# Mutating a nanobody against a CdiI immunity protein

The starting design is a 126-residue nanobody that rests all three CDR loops on a largely helical surface of its target, a CdiI immunity protein domain-containing protein from Luteimicrobium.

Target sequence: METLLYLAETYFHQDWDLNAPTPVGVLEEFSRSETAETVASLRSDVEAILAGDLTEDQLRNLWLRQGRSDWDPTRHGWATFRDWFDSILRALP

Starting nanobody: QVQLVESGGGLVQAGDSLRLSCAASGRTSRFNIIGWFRQALGKEREFVAVIKLFHGGAYYTDSVKGRFTISRDNAKNTVYLQMNSLKPEDTAVYYCARVRSPTRALIGRVSFADYWGQGTQVTVSS

Folding the sequences together gives this model.
């Protein structure tokens, strides 16, 4: 999960929109700014999360507490954290 | 409290090498990007080099490429700047800082750096 936490803290902090006008745009910027190995590692982390049985509270804690993100997807158009993680996977090349 | 502390500066002659160290004092588990910046007398602070600690990816300003190498020692929680083939124009106070922006467009921006150290003087005589 190290790469997911890196994304959450480093790209989705309180100034997240300096890099792109939308959250999906920030995910695209991640793919442009990181190595192919790091992008593949993020895909693997998110695939593992989506294959598992984590509850919404556990997913919320993973992103907001462990990842220390200042950005809550459920306040910005995603119904659930699982929907957000699905969006991450679909935005990766 | 987290504090970054630079060391290793000094007076050297053109062509010499120096190795700067940036050590974290205190507890931090969330520094992902550390950069070196420098400020020459009468000039604004400028980007020198940055390392993404997650996998060691490094970026440099053009004037130091091929001469400077940024690296890390995970066991010592320390980032280094190896400066080879020093030139008089490298004379400056060198600072390390945490970098908040990971993107290539912003990673060298002073406005996205924080937790600045006190600085270490490097003077290169001709």

Residues are numbered sequentially along each chain, without an antibody numbering scheme. In CDR1, Arg30 lies against target Glu9 and Arg68, and Asn32 hydrogen-bonds to target Thr10. In CDR2, Lys52 pairs with target Glu34, Phe54 covers the target's first helix, and His55 meets target Thr38. CDR3 sets Arg100, Pro102, Thr103 and Phe112 against a patch that includes target Tyr11, Asp15, Leu18 and Asn19.

All structures and binding effects here are model predictions, and experiments might disagree. Each step mutates the best design so far, called the template, and is compared with it.

## Step 1: p.Arg30His

With p.Arg30His in CDR1, predicted affinity is essentially unchanged. Arginine rests against target Glu9 and Arg68, whereas histidine hydrogen-bonds to Glu9 through its backbone, and binder Asn32 also settles against that glutamate. The trade seems even, and the template keeps Arg30.

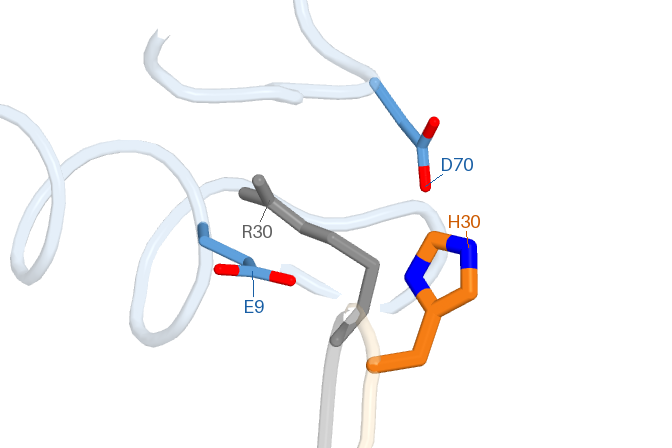
p.Arg30His near target Glu9 and Asp70, with the old binder laid onto the new pose, the old side chain gray, the new orange and target residues blue. Throughout, dashed lines are the polar contacts of just the one model drawn; the text goes by what most predictions agree on, which may be fewer bonds.

## Step 2: p.Pro102Ser

The CDR3 mutation p.Pro102Ser is predicted to bind worse. Proline sits against target Thr10 and Tyr11, but the serine variant has no reliable pose. Proline's ring supplies nonpolar surface and stiffens the loop, and serine may forfeit both benefits.

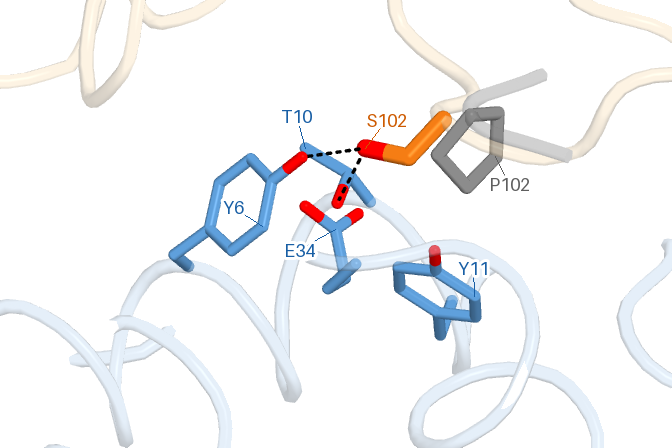
p.Pro102Ser with target Tyr6, Thr10, Tyr11 and Glu34.

## Step 3: p.Arg30Lys and p.Arg100Pro

Predicted affinity falls with p.Arg30Lys and p.Arg100Pro, and the binder's placement becomes uncertain. In the template, Arg30 touches target Glu9 and Arg68, while Arg100 forms a salt bridge with target Asp15. Proline cannot replace that charge pair, although either mutation could contribute to the decline.

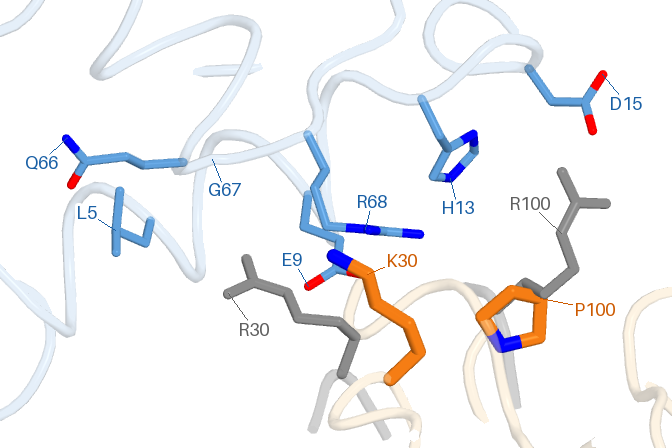
p.Arg30Lys and p.Arg100Pro laid onto the earlier design's pose, near target Glu9, His13, Asp15 and Arg68.

## Step 4: p.Pro102Lys and p.Phe112Tyr

Combining p.Pro102Lys and p.Phe112Tyr in CDR3 makes predicted affinity fall sharply. The original residues lie against target Thr10 and Tyr11, and target Leu18, respectively. Both replacements add polarity at packing contacts, which may be the problem, but there is no dependable pose to examine.

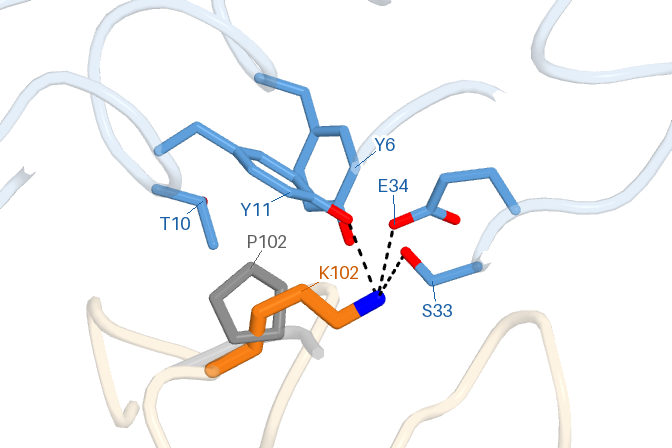
p.Pro102Lys with target Tyr6, Thr10, Tyr11 and Glu34.

## Step 5: p.Phe54Tyr

Predicted affinity decreases with p.Phe54Tyr in CDR2. Phenylalanine covers target Glu2, Thr3 and Tyr6, while the tyrosine variant cannot be placed with confidence. The only addition is a hydroxyl, suggesting that this site prefers a wholly nonpolar ring.

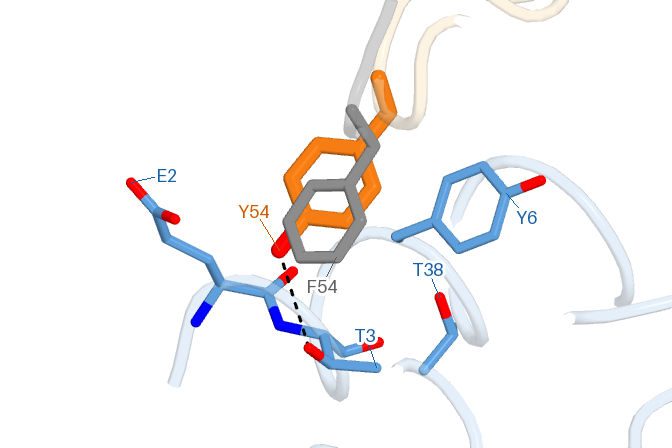
p.Phe54Tyr with target Glu2, Thr3, Tyr6 and Thr38.

## Step 6: p.Arg30Tyr and p.Thr103Lys

A design carrying p.Arg30Tyr and p.Thr103Lys is predicted to bind much worse, and its pose is unresolved. Arg30 had touched target Glu9 and Arg68, and Thr103 had nestled against target Asn19 and Glu29. Lysine could in principle pair with Glu29, but may be too long for the space. The tyrosine's share is unknown.

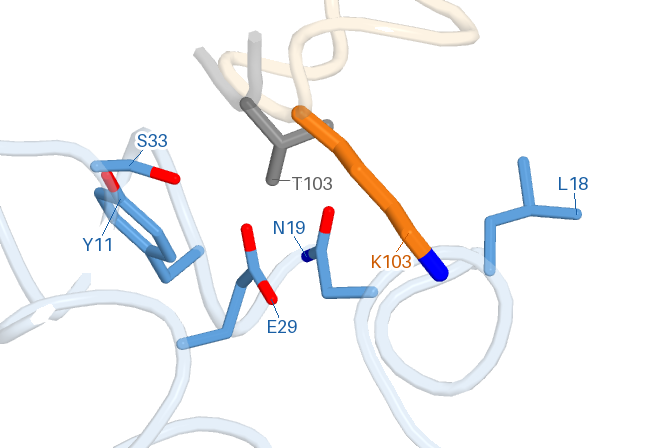
p.Thr103Lys with target Tyr11, Asn19, Glu29 and Ser33.

## Step 7: p.His55Asn

With p.His55Asn in CDR2, predicted affinity rises. Histidine both hydrogen-bonds to target Thr38 and presses against it, and asparagine keeps just the hydrogen bond. A compact amide may make that bond more comfortably, though the contacts alone do not explain the gain. This design becomes the template.

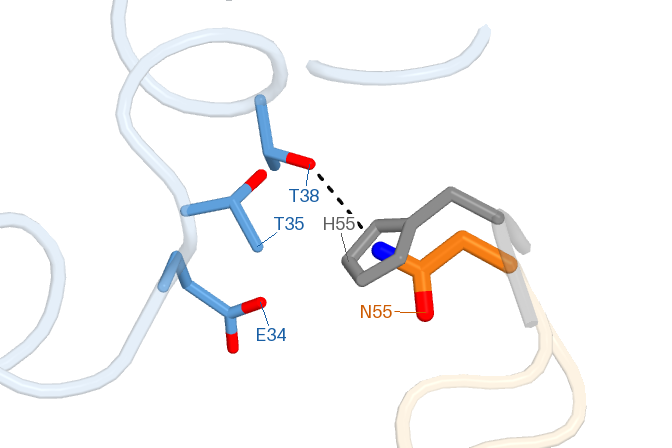
p.His55Asn with target Glu34, Thr35 and Thr38.

## Step 8: p.Lys52Arg

The CDR2 mutation p.Lys52Arg leaves predicted affinity about level. Like lysine, arginine forms a salt bridge with target Glu34 and a hydrogen bond to the backbone of target Ser33. It also bonds to target Tyr6, to no evident benefit. Either positive side chain appears to serve, and Lys52 stays.

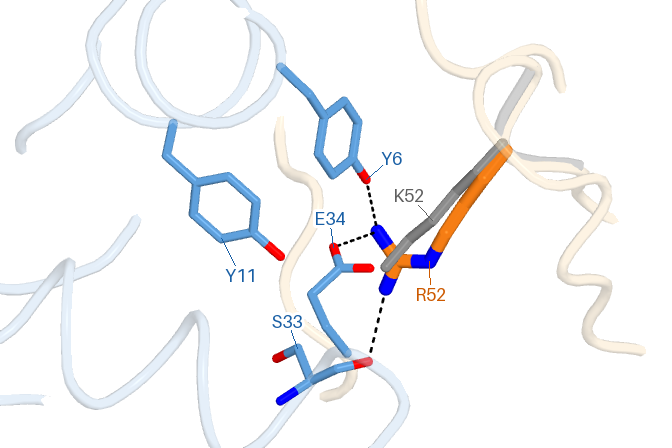
p.Lys52Arg with target Tyr6, Ser33 and Glu34.

## Step 9: p.Arg27Glu and p.Arg30Lys

Together, p.Arg27Glu and p.Arg30Lys in CDR1 are predicted to bind worse. Position 27 has no stable target contact before or after. In this template, Arg30 bonds to the backbone of target Arg68, despite their like charges, and pairs with target Asp70. Lysine only grazes target Glu9 and Arg68. Those losses could explain the decline, though Glu27 may also matter.

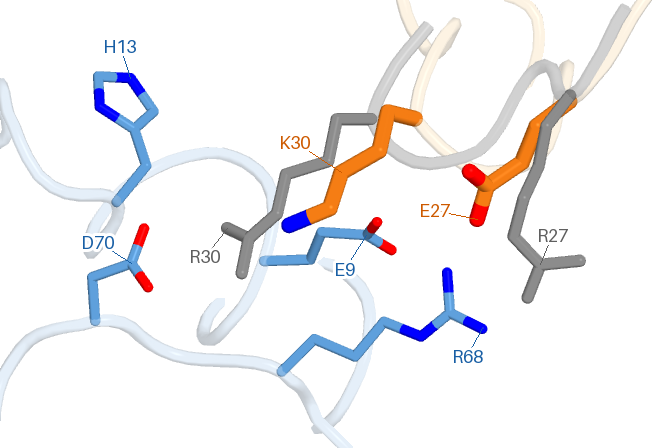
p.Arg27Glu and p.Arg30Lys with target Glu9, Arg68 and Asp70.

## Step 10: p.Lys52Met

Predicted affinity falls steeply with p.Lys52Met, and no trustworthy pose emerges. Methionine is similar in size to lysine but can neither pair with target Glu34 nor donate a side-chain hydrogen bond to the target's Ser33 backbone. Since arginine is tolerated, a positive hydrogen-bond donor looks like the requirement.

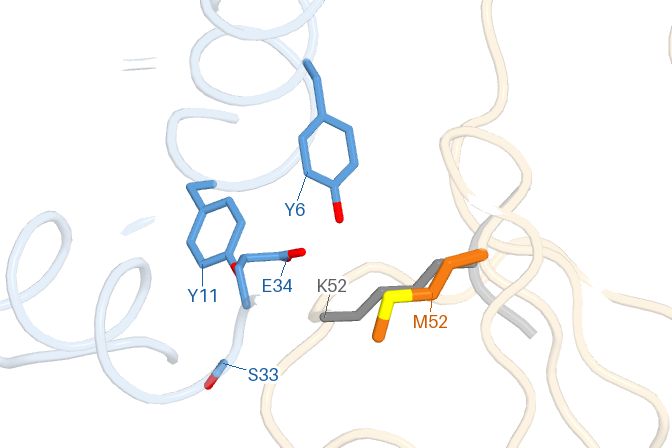
p.Lys52Met with target Tyr6, Ser33 and Glu34.

## Step 11: p.Ser29Glu and p.Thr103Asp

With p.Ser29Glu and p.Thr103Asp, predicted affinity decreases greatly. In the template, Ser29 hydrogen-bonds to target Arg68, and Thr103 touches target Asn19 and Glu29. The variant's position is uncertain, but aspartate would bring negative charge near the target's Glu29. Repulsion is plausible, though unproven with both mutations present.

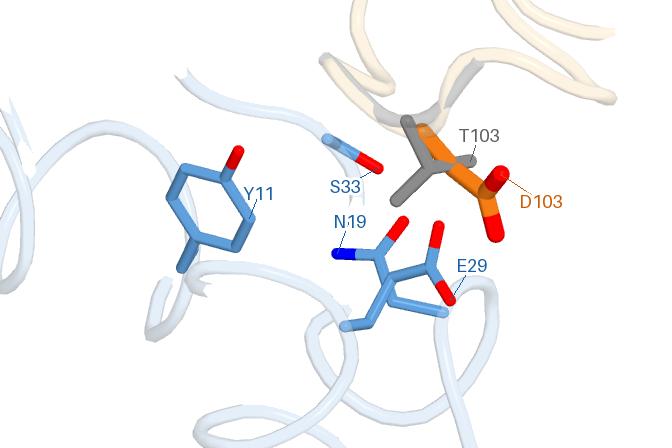
p.Thr103Asp with target Tyr11, Asn19, Glu29 and Ser33.

## Step 12: p.Arg104Ser

Predicted affinity rises substantially with p.Arg104Ser in CDR3. Both residues hydrogen-bond through their backbone to target Ser33, so the contact changes lie elsewhere. In CDR1, Ser29 and Arg30 give up their bonds to target Arg68. Ser29 now bonds to target Glu9, and binder Phe31 settles onto target Leu5 and Tyr6.

Removing a long, charged side chain may let the whole nanobody seat more favorably against the first helix. The template takes on Ser104.

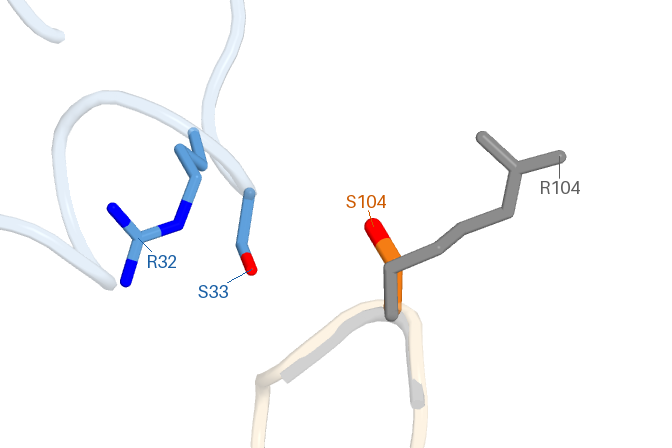
p.Arg104Ser with target Arg32 and Ser33.

## Step 13: p.Arg27Glu and p.Phe54Tyr

The pair p.Arg27Glu and p.Phe54Tyr is predicted to bind far worse. Arg27 sits near the like charge of target Arg68, while Glu27 finds no lasting partner. Tyr54 still touches target Glu2 and Tyr6 and now hydrogen-bonds to target Thr3.

Meanwhile, binder Ser29 and Phe31 lose their bond to target Glu9 and packing against target Leu5 and Tyr6, and Arg30 returns to target Arg68 and Asp70. The new hydrogen bond apparently cannot offset this CDR1 shift, which either mutation might cause.

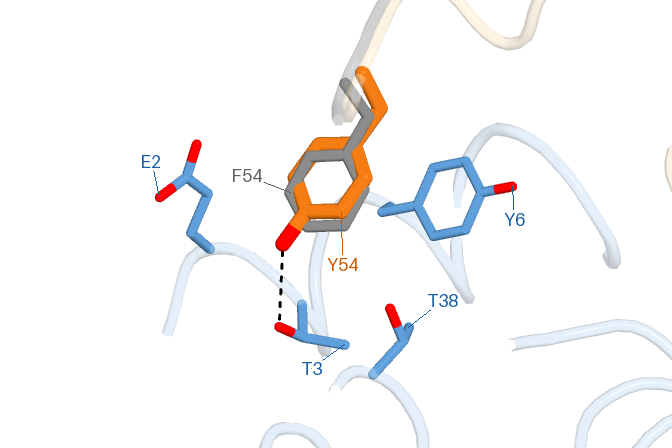
p.Phe54Tyr with target Glu2, Thr3, Tyr6 and Thr38.

## Step 14: p.Gly57Gln and p.Thr103Val

Predicted affinity increases with p.Gly57Gln and p.Thr103Val. In CDR2, glycine has no regular partner, whereas glutamine hydrogen-bonds to the backbone of target Ser33. Valine keeps threonine's contacts with target Asn19 and Glu29, offering a similar shape without the hydroxyl.

Binder Tyr59 also bonds to the Ser33 backbone, and binder Ser104 packs against that residue. This closer hold may explain the gain, though neither mutation can be credited alone. Both join the template.

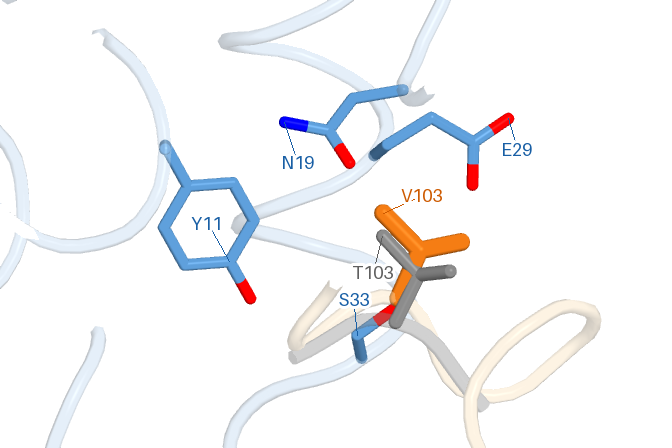
p.Thr103Val with target Tyr11, Asn19, Glu29 and Ser33.

## Step 15: p.Phe31Trp

With p.Phe31Trp in CDR1, predicted affinity falls. Tryptophan keeps phenylalanine's contacts with target Leu5, Tyr6 and Glu9 and extends to target Glu2 and Thr10, but binder Phe54 loses touch with Glu2. The larger ring may crowd its neighbor on the helix, so broader contact need not mean a better fit.

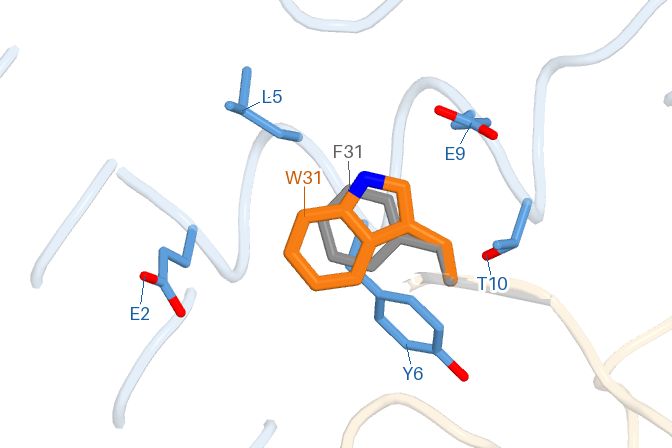
p.Phe31Trp with target Glu2, Leu5, Tyr6, Glu9 and Thr10.

## Step 16: p.Ser101Arg and p.Val103Thr

A large decrease in predicted affinity follows p.Ser101Arg and p.Val103Thr in CDR3. Serine hydrogen-bonds to target Asn19, whereas arginine lies against it and target Leu18, bonding to the Leu18 backbone. Position 103 keeps target Glu29 but trades Asn19 for Ser33, and binder Ser104 stops packing against Ser33. Earlier templates accommodate Thr103, so arginine's bulk may be displacing the loop, though it is not tested alone.

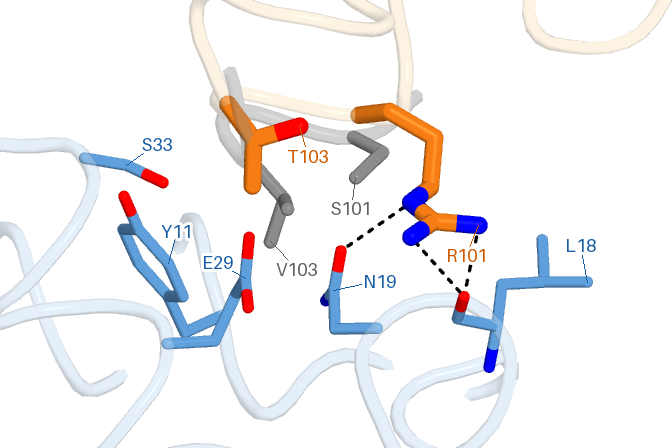
p.Ser101Arg and p.Val103Thr with target Leu18, Asn19, Glu29 and Ser33.

## Step 17: p.Phe31Met and p.Phe54Val

Predicted affinity falls heavily with p.Phe31Met and p.Phe54Val. Met31 keeps none of phenylalanine's contacts with target Leu5, Tyr6 and Glu9, and Val54 reaches only Tyr6, losing target Glu2 and Thr3. Binder Arg30 leaves Glu2 for target Arg68 and Asp70, and the hydrogen bonds from binder Ser29 and Asn55 disappear. Nonpolar character without the flat rings seems insufficient, at least when both go together.

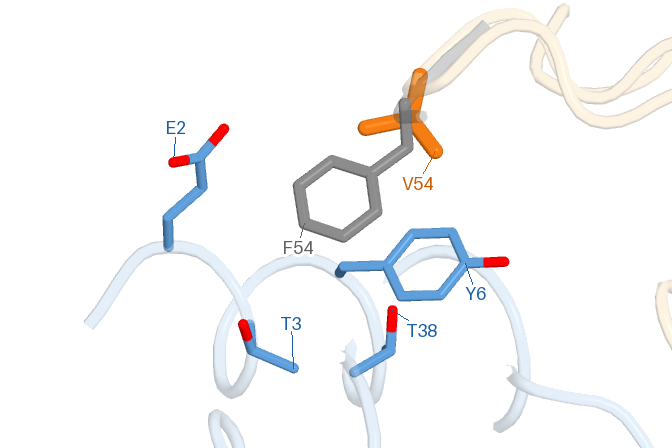
p.Phe54Val with target Glu2, Thr3, Tyr6 and Thr38.

## The resulting design

The best design comes from step 14 and carries p.His55Asn, p.Gly57Gln, p.Thr103Val and p.Arg104Ser. It is predicted to bind far better than the starting nanobody, with a confidently modelled interface.

Final nanobody: QVQLVESGGGLVQAGDSLRLSCAASGRTSRFNIIGWFRQALGKEREFVAVIKLFNGQAYYTDSVKGRFTISRDNAKNTVYLQMNSLKPEDTAVYYCARVRSPVSALIGRVSFADYWGQGTQVTVSS

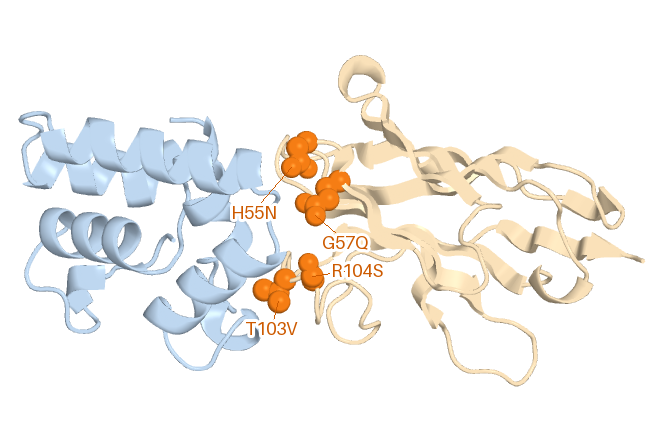
The whole final complex, with the target pale blue, the binder pale orange and side chains that differ from the start as orange spheres.

## What this target wants from a binder

On the target's first helix, the predictions favor phenylalanine at binder positions 31 and 54, flanking target Tyr6. The better designs also have binder Ser29 bonded to target Glu9, and the best pairs binder Arg30 with target Glu2.

Around target Ser33 and Glu34, they favor lysine or arginine at binder position 52 and a small serine at 104, with Gln57 and Tyr59 bonding to the target backbone. Asparagine at binder position 55 suits target Thr38.

In CDR3, the favored arrangement has Arg100 paired with target Asp15, Ser101 bonded to target Asn19, Pro102 against target Thr10 and Tyr11, compact, uncharged Val103 beside target Glu29, and Phe112 on target Leu18. Of these, only Pro102 is tested by a lone mutation.

The predictions argue against a neutral methionine at binder position 52, tryptophan at 31, tyrosine at 54 and serine at 102. Paired mutations suggest, less firmly, avoiding charged side chains at 101 through 103, glutamate at 27, and the loss of both phenylalanines on the first helix.